# Editing an antibody Fv against a HicA family toxin-antitoxin system protein

Target sequence: MPMTPKEMVRLLKKNGFIYIKSNNGSHQKYHHPGRNITLSVPMHAKELKKGIERQLLKEAGLKPSQNGGKS

Starting Fv, numbered sequentially along each chain: VH: QVQLVQSGAEMKKPGSSVKVSCKASGGTSHSTSIDWVRQAPGQGLEWMGGIDPESGTTKYAEKFQGRLTITADRATNTAYMELSSLRFEDTAIYYCARGYIVKDVFALIAYWGQGTLVTVSS VL: DIVMTQSPLSLPVTPGEPASISCRSNQSLVDDDGIDRLNWYLQRPGQSPQVLIYFVFHRAPGVPDRFSGSGSGTDFTLKISRVEAEDVGVYYCMQALENPLTFGPGTKVDIK

Modelled complex:
Amino acid sequence: MPMTPKEMVRLLKKNGFIYIKSNNGSHQKYHHPGRNITLSVPMHAKELKKGIERQLLKEAGLKPSQNGGKS
Amino acid sequence: QVQLVQSGAEMKKPGSSVKVSCKASGGTSHSTSIDWVRQAPGQGLEWMGGIDPESGTTKYAEKFQGRLTITADRATNTAYMELSSLRFEDTAIYYCARGYIVKDVFALIAYWGQGTLVTVSS
Amino acid sequence: DIVMTQSPLSLPVTPGEPASISCRSNQSLVDDDGIDRLNWYLQRPGQSPQVLIYFVFHRAPGVPDRFSGSGSGTDFTLKISRVEAEDVGVYYCMQALENPLTFGPGTKVDIK
């Protein structure tokens, strides 16, 4: 099943990403200080589109099928 | 690249005040705080307080309430701490550090300045 | 205020050997996202502190992978898989759950 935005955010936080302020109300930005990576998570959809989910996981260096995806 | 440059060493008498500056260079779009941490000779690290320069929100450890003032000047990217009513026990190296604010906590995930020695003696 | 303790307070090491430092808090450091807010810092002789690891597991920029963290709740460990001469200094844990931020007393790591 596709992740919700909240599930993606929880996974990113567990993997060292920190929420940073953004003026974009439809997206939240998350930054990993150690790797200097910033990601933008769309927050308005019930579920992330598969392409967006895959791209976020790839940019975060996370495997798409990992068992950390519980809601 | 983030760099923090602090003002130089200070020699102070008991009862006086000291003001230490911390100039940040290297821009960031992230919400960060500037925190102050001191280290007395041969001792560990003690968080004193910090400021979110964007909002002006300050936080202080209770033991410094009433004697410590932290300010920031966004135009110059400089934060300041001023500690009044100095005592011999305030002799320490004072560090500033620029870190992330995480859920309203100044989390000290941070780059640190070079430190400023403040010596309080009569 | 949250009280942090460390053991050992002095840790003589042989280069090439592993090292381990324990940190304990007097209350849980888990936040409402399930993140343990425990950081590790190194202060090399004559230098400013630097962050090594944030939130138990995550290495700060430029920190080599021989440094790793583990633990949860009130008990945390920093490990150095193979100690190098440049690793000498004082290691501090710190809780970032609530202000005032509080540090452990430090563990001094020296070459034997």

All structures and binding effects described here were predicted by computation, and none was measured.

## Light-chain Y54D

Light-chain Tyr54, a framework residue, hydrogen-bonded to the backbone of target Gly16 and packed against target Gly16 and Pro33. Compared with the starting design, the Y54D variant ranked far lower for predicted binding. No reliable pose emerged, perhaps because a short carboxylate could not replace the ring's coverage of this uncharged patch.

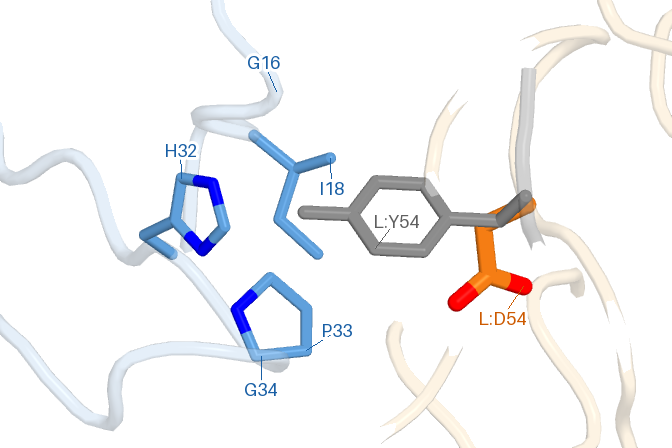
Light-chain Y54D near target Gly16 and Pro33, with the old side chain gray, the new one orange and target residues blue. Throughout, dashed lines are the polar contacts of just the one model drawn; only those that persist from model to model count as bonds in the text.

## Light-chain I35Y and Y54K

Light-chain Ile35, in CDR-L1, rested against target Lys14 and was edited together with Tyr54. With I35Y and Y54K, the Fv was predicted to bind much worse. Its placement became uncertain; losing the Tyr54 ring may have sufficed, although the edits could not be separated.

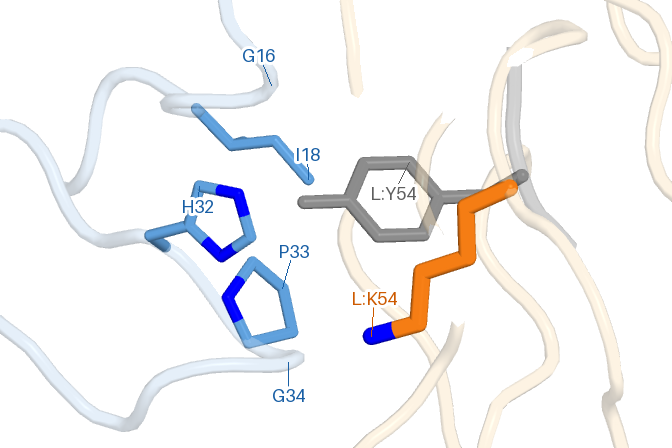
Light-chain Y54K near target Gly16 and Pro33, with the variant overlaid on the earlier pose.

## Light-chain I35T and R59E

This variant paired an edit at light-chain Ile35 with one at CDR-L2 Arg59, which only grazed target Gly34. The predicted change in binding was a decrease. Glu59 remained peripheral, while Thr35 held no stable target contact. Lost packing against the target lysine was a plausible cause, though the charge reversal may have contributed.

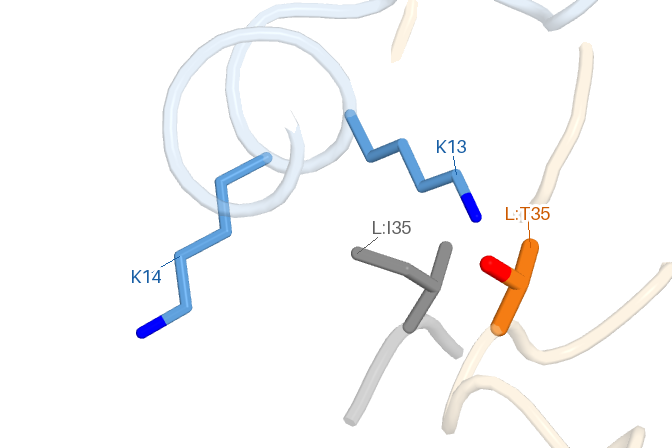
Light-chain I35T beside target Lys13 and Lys14.

## Light-chain Y54G and H58E

Light-chain His58, in CDR-L2, packed against target Asn15 and Gly16 and, like Tyr54, hydrogen-bonded to the Gly16 backbone. For the variant replacing both, the modelled interface bound far worse. It had no dependable pose, consistent with removing both rings that held this target loop.

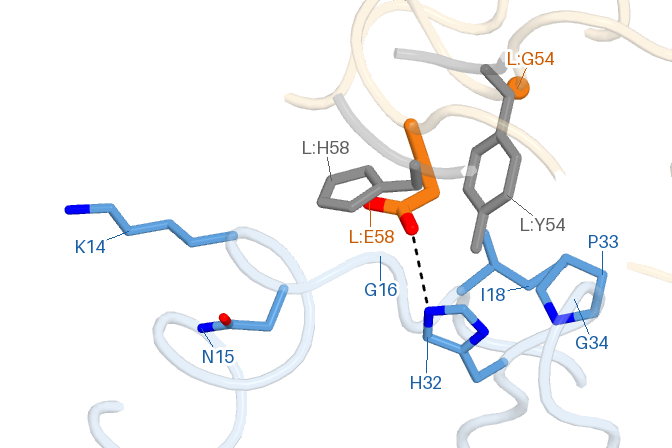
Light-chain Y54G and H58E around target Asn15, Gly16 and Pro33.

## Heavy-chain S31Y and light-chain A60Y

Heavy-chain Ser31, in CDR-H1, brushed target Lys21, and light-chain Ala60, in CDR-L2, brushed target Gly34. Against the working design, still the starting sequence, the double tyrosine variant ranked lower for predicted binding. Heavy-chain Tyr31 packed on target Ile20, but light-chain Tyr60 scarcely reached target Pro33. Meanwhile, heavy-chain His30 lost its contacts with target Ile20 and His31, including a hydrogen bond, so the added bulk apparently gave too little in return.

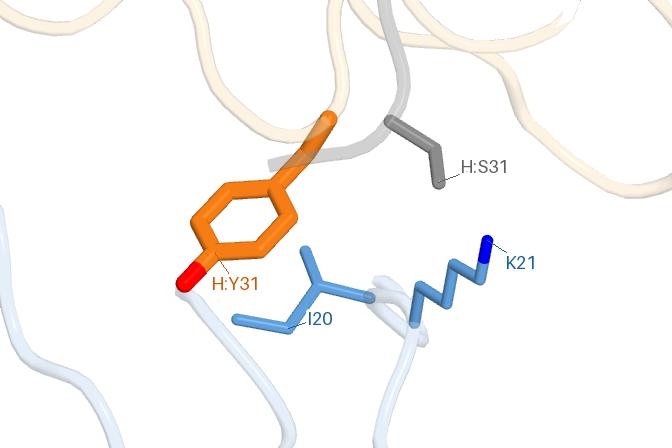
Heavy-chain S31Y near target Ile20 and Lys21.

## Heavy-chain I109L

Heavy-chain Ile109, in CDR-H3, made only marginal contact with target Ile18. With I109L, the Fv was expected to bind much worse. Leu109 had no persistent target contact, heavy-chain His30 lost its hydrogen bond to target His31, and heavy-chain Val102 left target Ile18. These indirect effects suggested that the β-branched isoleucine helped shape the loop.

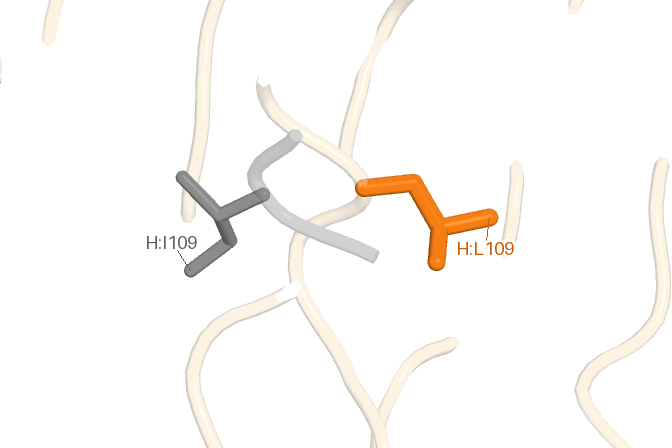
Heavy-chain I109L, with the old binder overlaid on the new pose and no target residue near enough to draw.

## Heavy-chain S31N and light-chain P61V

Heavy-chain Ser31 lay lightly against target Lys21, while light-chain Pro61, in CDR-L2, packed on target Pro33 and Gly34. The computed effect of S31N with P61V was an increase in binding, and this variant became the working design.

Heavy-chain Asn31 hydrogen-bonded to the backbone of target Tyr19 and packed on target Ile20, as suits a small amide beside a strand. Heavy-chain His30 exchanged target Ile20 and His31 for Lys21, and heavy-chain Tyr100 gained target Ile20. Light-chain Val61 retained only target Gly34. The new backbone bond was a likely benefit, but this comparison could not apportion credit.

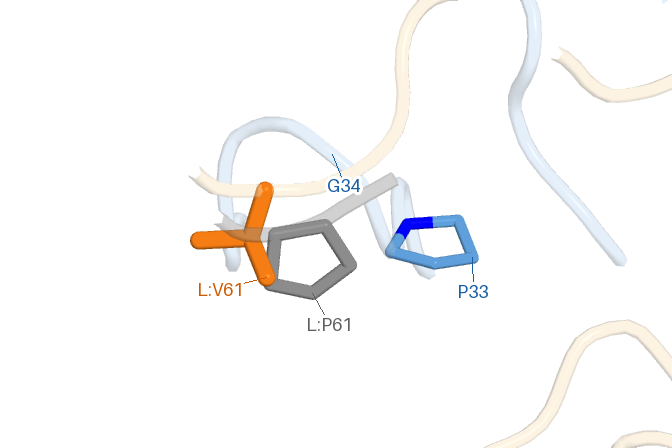
Light-chain P61V beside target Pro33 and Gly34.

## Light-chain D33S and Y54R

Light-chain Asp33, in CDR-L1, formed a salt bridge with target Lys13, and Tyr54 still covered target Gly16 and Pro33. With both replaced, the interface was predicted to bind far worse. No convincing pose remained. The edits removed an acid and added a base opposite a lysine-rich region, which may have compounded the loss of the ring.

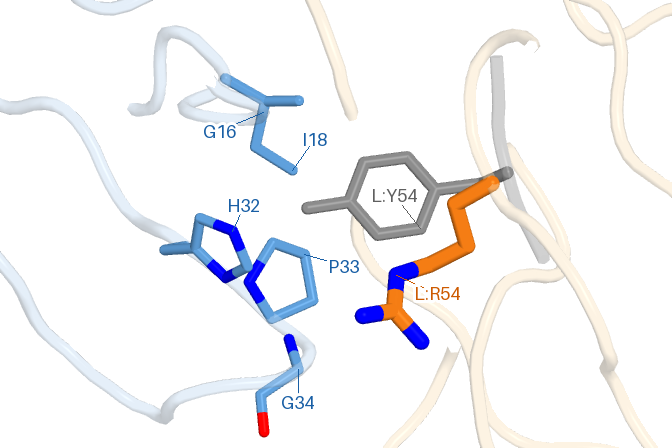
Light-chain Y54R near target Gly16 and Pro33.

## Heavy-chain I109L alongside Asn31

In the current working design, heavy-chain Ile109 skimmed target Ile18 and Pro33. Relative to that design, the I109L variant ranked far lower for predicted binding. Leu109 again lacked stable contact, and heavy-chain Tyr100 lost target Ile20. Heavy-chain Leu108 gained target Pro33 and light-chain Phe55 gained target Ile18, but these additions evidently did not compensate, again suggesting a structural role for isoleucine.

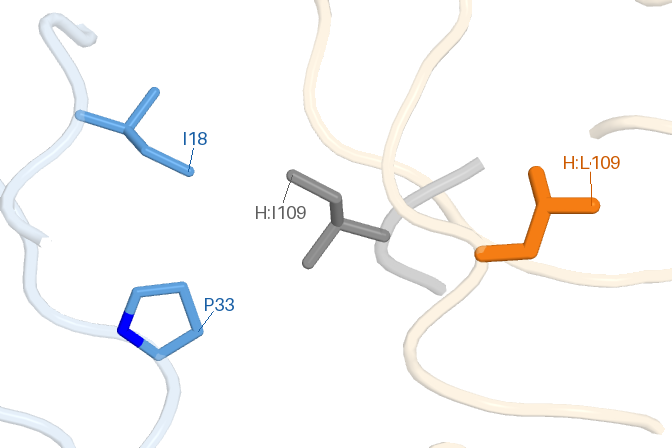
Heavy-chain I109L near target Ile18 and Pro33.

## Heavy-chain I109Y and light-chain Y54D

This variant altered heavy-chain Ile109, at the margin of target Ile18 and Pro33, and light-chain Tyr54, over target Gly16 and Pro33. It was predicted to bind much worse and could not be placed reliably. Since Y54D alone had done the same to the starting design, little could be inferred about Tyr109.

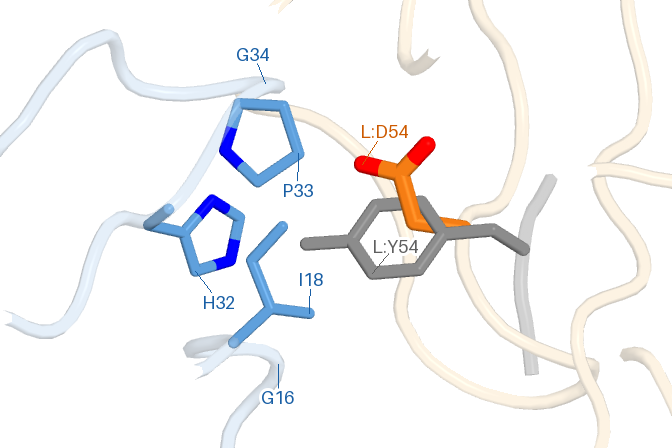
Light-chain Y54D near target Gly16 and Pro33.

## Light-chain D33Q and Y54K

These light-chain edits replaced Asp33, the partner of target Lys13, and Tyr54, a partner of the target Gly16 backbone. The predicted change in binding was a large decrease, with no well-defined pose. Glutamine cannot form a salt bridge and lysine offers no flat ring, but their separate costs remained unknown.

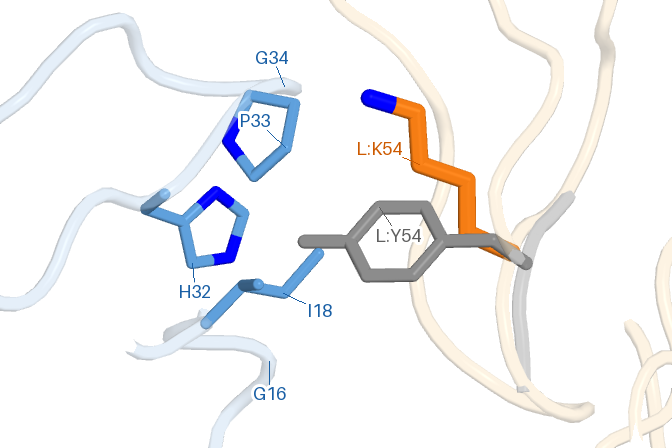
Light-chain Y54K near target Gly16 and Pro33, with the variant superimposed on the earlier pose.

## Heavy-chain V102L and light-chain V61Y

Heavy-chain Val102, in CDR-H3, packed against target Ile18, and light-chain Val61 against target Gly34. With both enlarged, the modelled interface bound worse. Light-chain Tyr61 reached target Gly34 and Asn36, and light-chain Phe55 gained target Ile18, but heavy-chain Leu102 only grazed Ile18. Leucine may have fitted less snugly than valine, although either edit could have been responsible.

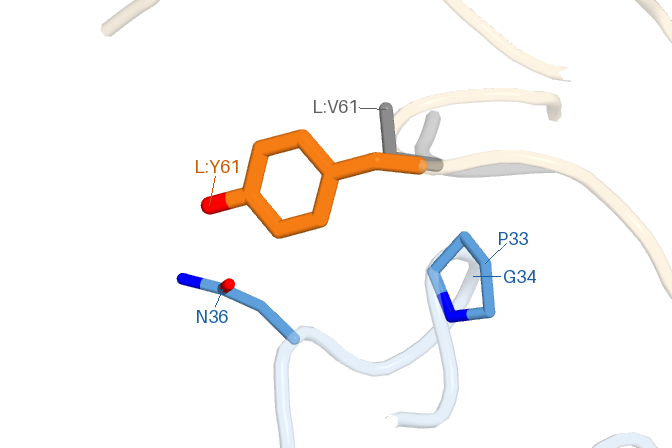
Light-chain V61Y near target Pro33, Gly34 and Asn36.

## Heavy-chain Y100N

Heavy-chain Tyr100, in CDR-H3, packed against target Ile18, Ile20, His31 and Pro33 and hydrogen-bonded to that histidine. The Y100N variant ranked far below the working design for predicted binding. Asn100 kept only target Ile18, and was probably too small and polar to span this largely hydrophobic surface.

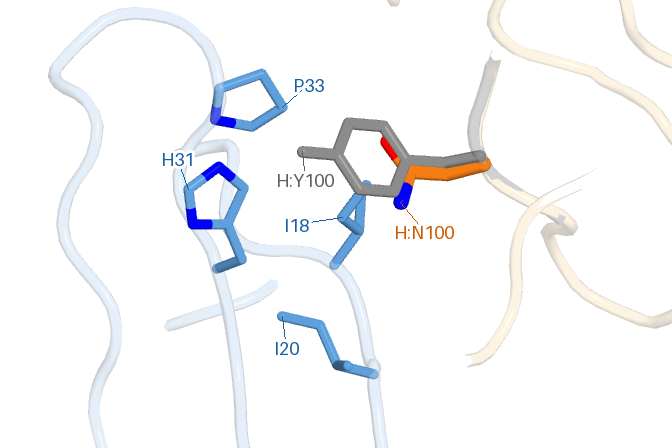
Heavy-chain Y100N facing target Ile18, Ile20, His31 and Pro33.

## Heavy-chain I101P

Heavy-chain Ile101, in CDR-H3, had only a glancing contact with target Tyr19. With I101P, the Fv was expected to bind much worse. Pro101 kept that slight contact, but the pose shifted. Although light-chain Phe55 gained target Ile18, heavy-chain His30 lost target Lys21 and Asn31 lost its bond to the target Tyr19 backbone. Proline's constrained backbone may have distorted the loop.

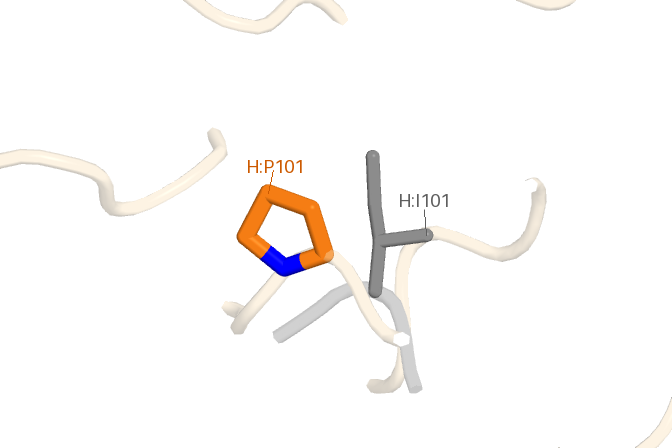
Heavy-chain I101P, with no target residue close enough to draw.

## Heavy-chain Y100R

Arginine replaced heavy-chain Tyr100 over target Ile18, Ile20, His31 and Pro33. The computed effect was a large decrease in binding. Arg100 packed only on target Ile20. Together with Y100N, this suggested that the site needed a broad aromatic face, for which length and polarity were no substitute.

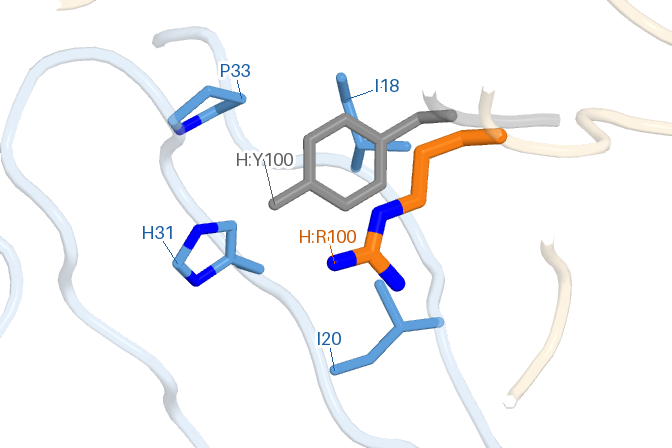
Heavy-chain Y100R facing target Ile18, Ile20, His31 and Pro33.

## Light-chain V61P

Light-chain Val61 contacted only target Gly34, and V61P restored the original residue. The resulting interface was predicted to bind better, and this variant became the working design, retaining heavy-chain Asn31. Light-chain Pro61 again packed on both target Pro33 and Gly34, its compact ring apparently matching that loop. The earlier gain could therefore be attributed to S31N, achieved despite P61V.

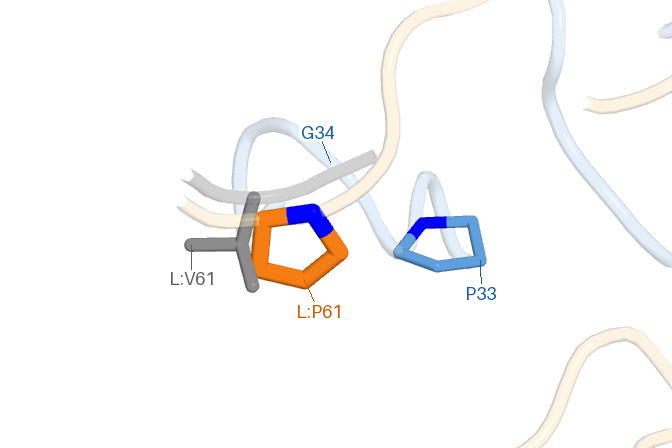
Light-chain V61P beside target Pro33 and Gly34.

## Light-chain D33Y and H58Y

Light-chain Asp33 paired with target Lys13, while His58 packed on target Asn15 and Gly16 and bonded to the Gly16 backbone. Against the working design, the double tyrosine variant ranked far lower for predicted binding. Light-chain Tyr33 packed on target Arg10 and Lys13 and hydrogen-bonded to the latter. Tyr58 preserved the histidine's packing but bonded to the target Lys14 backbone instead. The new contacts seemingly could not replace the salt bridge, the Gly16 bond, or both.

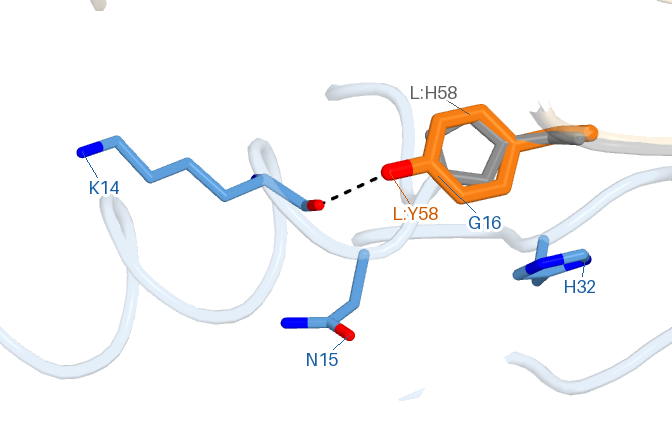
Light-chain H58Y near target Lys14, Asn15 and Gly16.

## Light-chain R59Y

Light-chain Arg59 lay at the fringe of target His32 and Gly34. With R59Y, the Fv was predicted to bind about equally well, and the edit was not carried forward. Tyr59 remained just as peripheral, which probably explained the tolerance. Light-chain Tyr54 gained a hydrogen bond to target His32 without evident benefit.

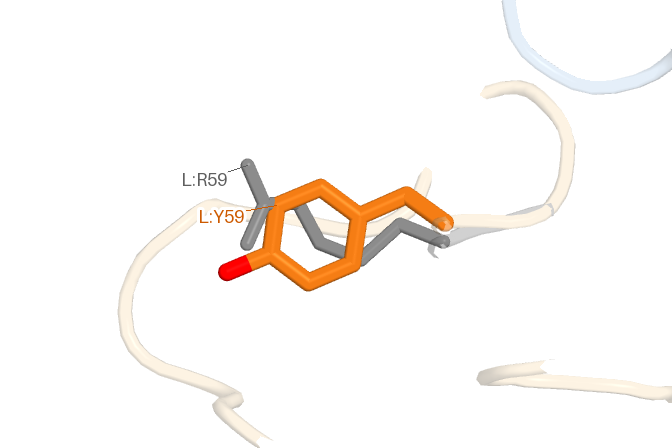
Light-chain R59Y, with no target residue within drawing range.

## The resulting design and the target's preferences

The best design differed from the start only by heavy-chain S31N, with better predicted binding and a confidently modelled interface.

Final sequence: VH: QVQLVQSGAEMKKPGSSVKVSCKASGGTSHNTSIDWVRQAPGQGLEWMGGIDPESGTTKYAEKFQGRLTITADRATNTAYMELSSLRFEDTAIYYCARGYIVKDVFALIAYWGQGTLVTVSS VL: DIVMTQSPLSLPVTPGEPASISCRSNQSLVDDDGIDRLNWYLQRPGQSPQVLIYFVFHRAPGVPDRFSGSGSGTDFTLKISRVEAEDVGVYYCMQALENPLTFGPGTKVDIK

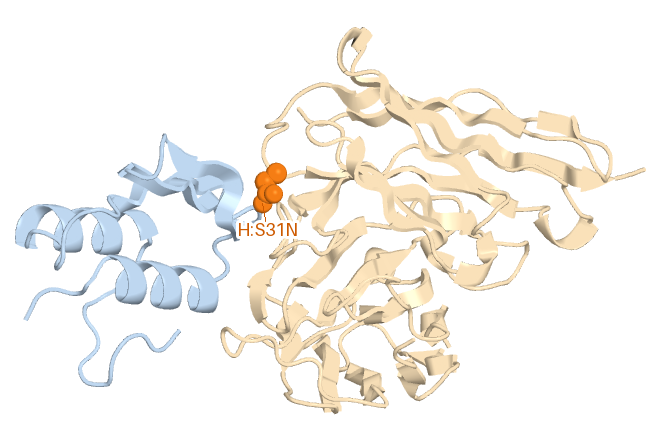
The final complex, with the target pale blue, the binder pale orange and the changed side chain, heavy-chain Asn31, as orange spheres.

On the heavy chain, the predictions favored an aromatic Tyr100 across target Ile18, Ile20 and Pro33, and a small amide at position 31 bonding to the target Tyr19 backbone. They also favored retaining Ile101 and Ile109, which scarcely contacted the target but probably supported CDR-H3.

On the light chain, they favored Tyr54 and His58 holding the target Gly16 backbone, Pro61 against target Pro33 and Gly34, and an acidic Asp33 and hydrophobic Ile35 at target Lys13. The evidence for Asp33, Ile35 and His58 came only from paired edits, and position 59 tolerated tyrosine.

The predictions argued against small or charged replacements for heavy-chain Tyr100 or light-chain Tyr54, proline at heavy-chain 101, leucine at heavy-chain 109, and added bulk that gained contacts at the expense of established ones.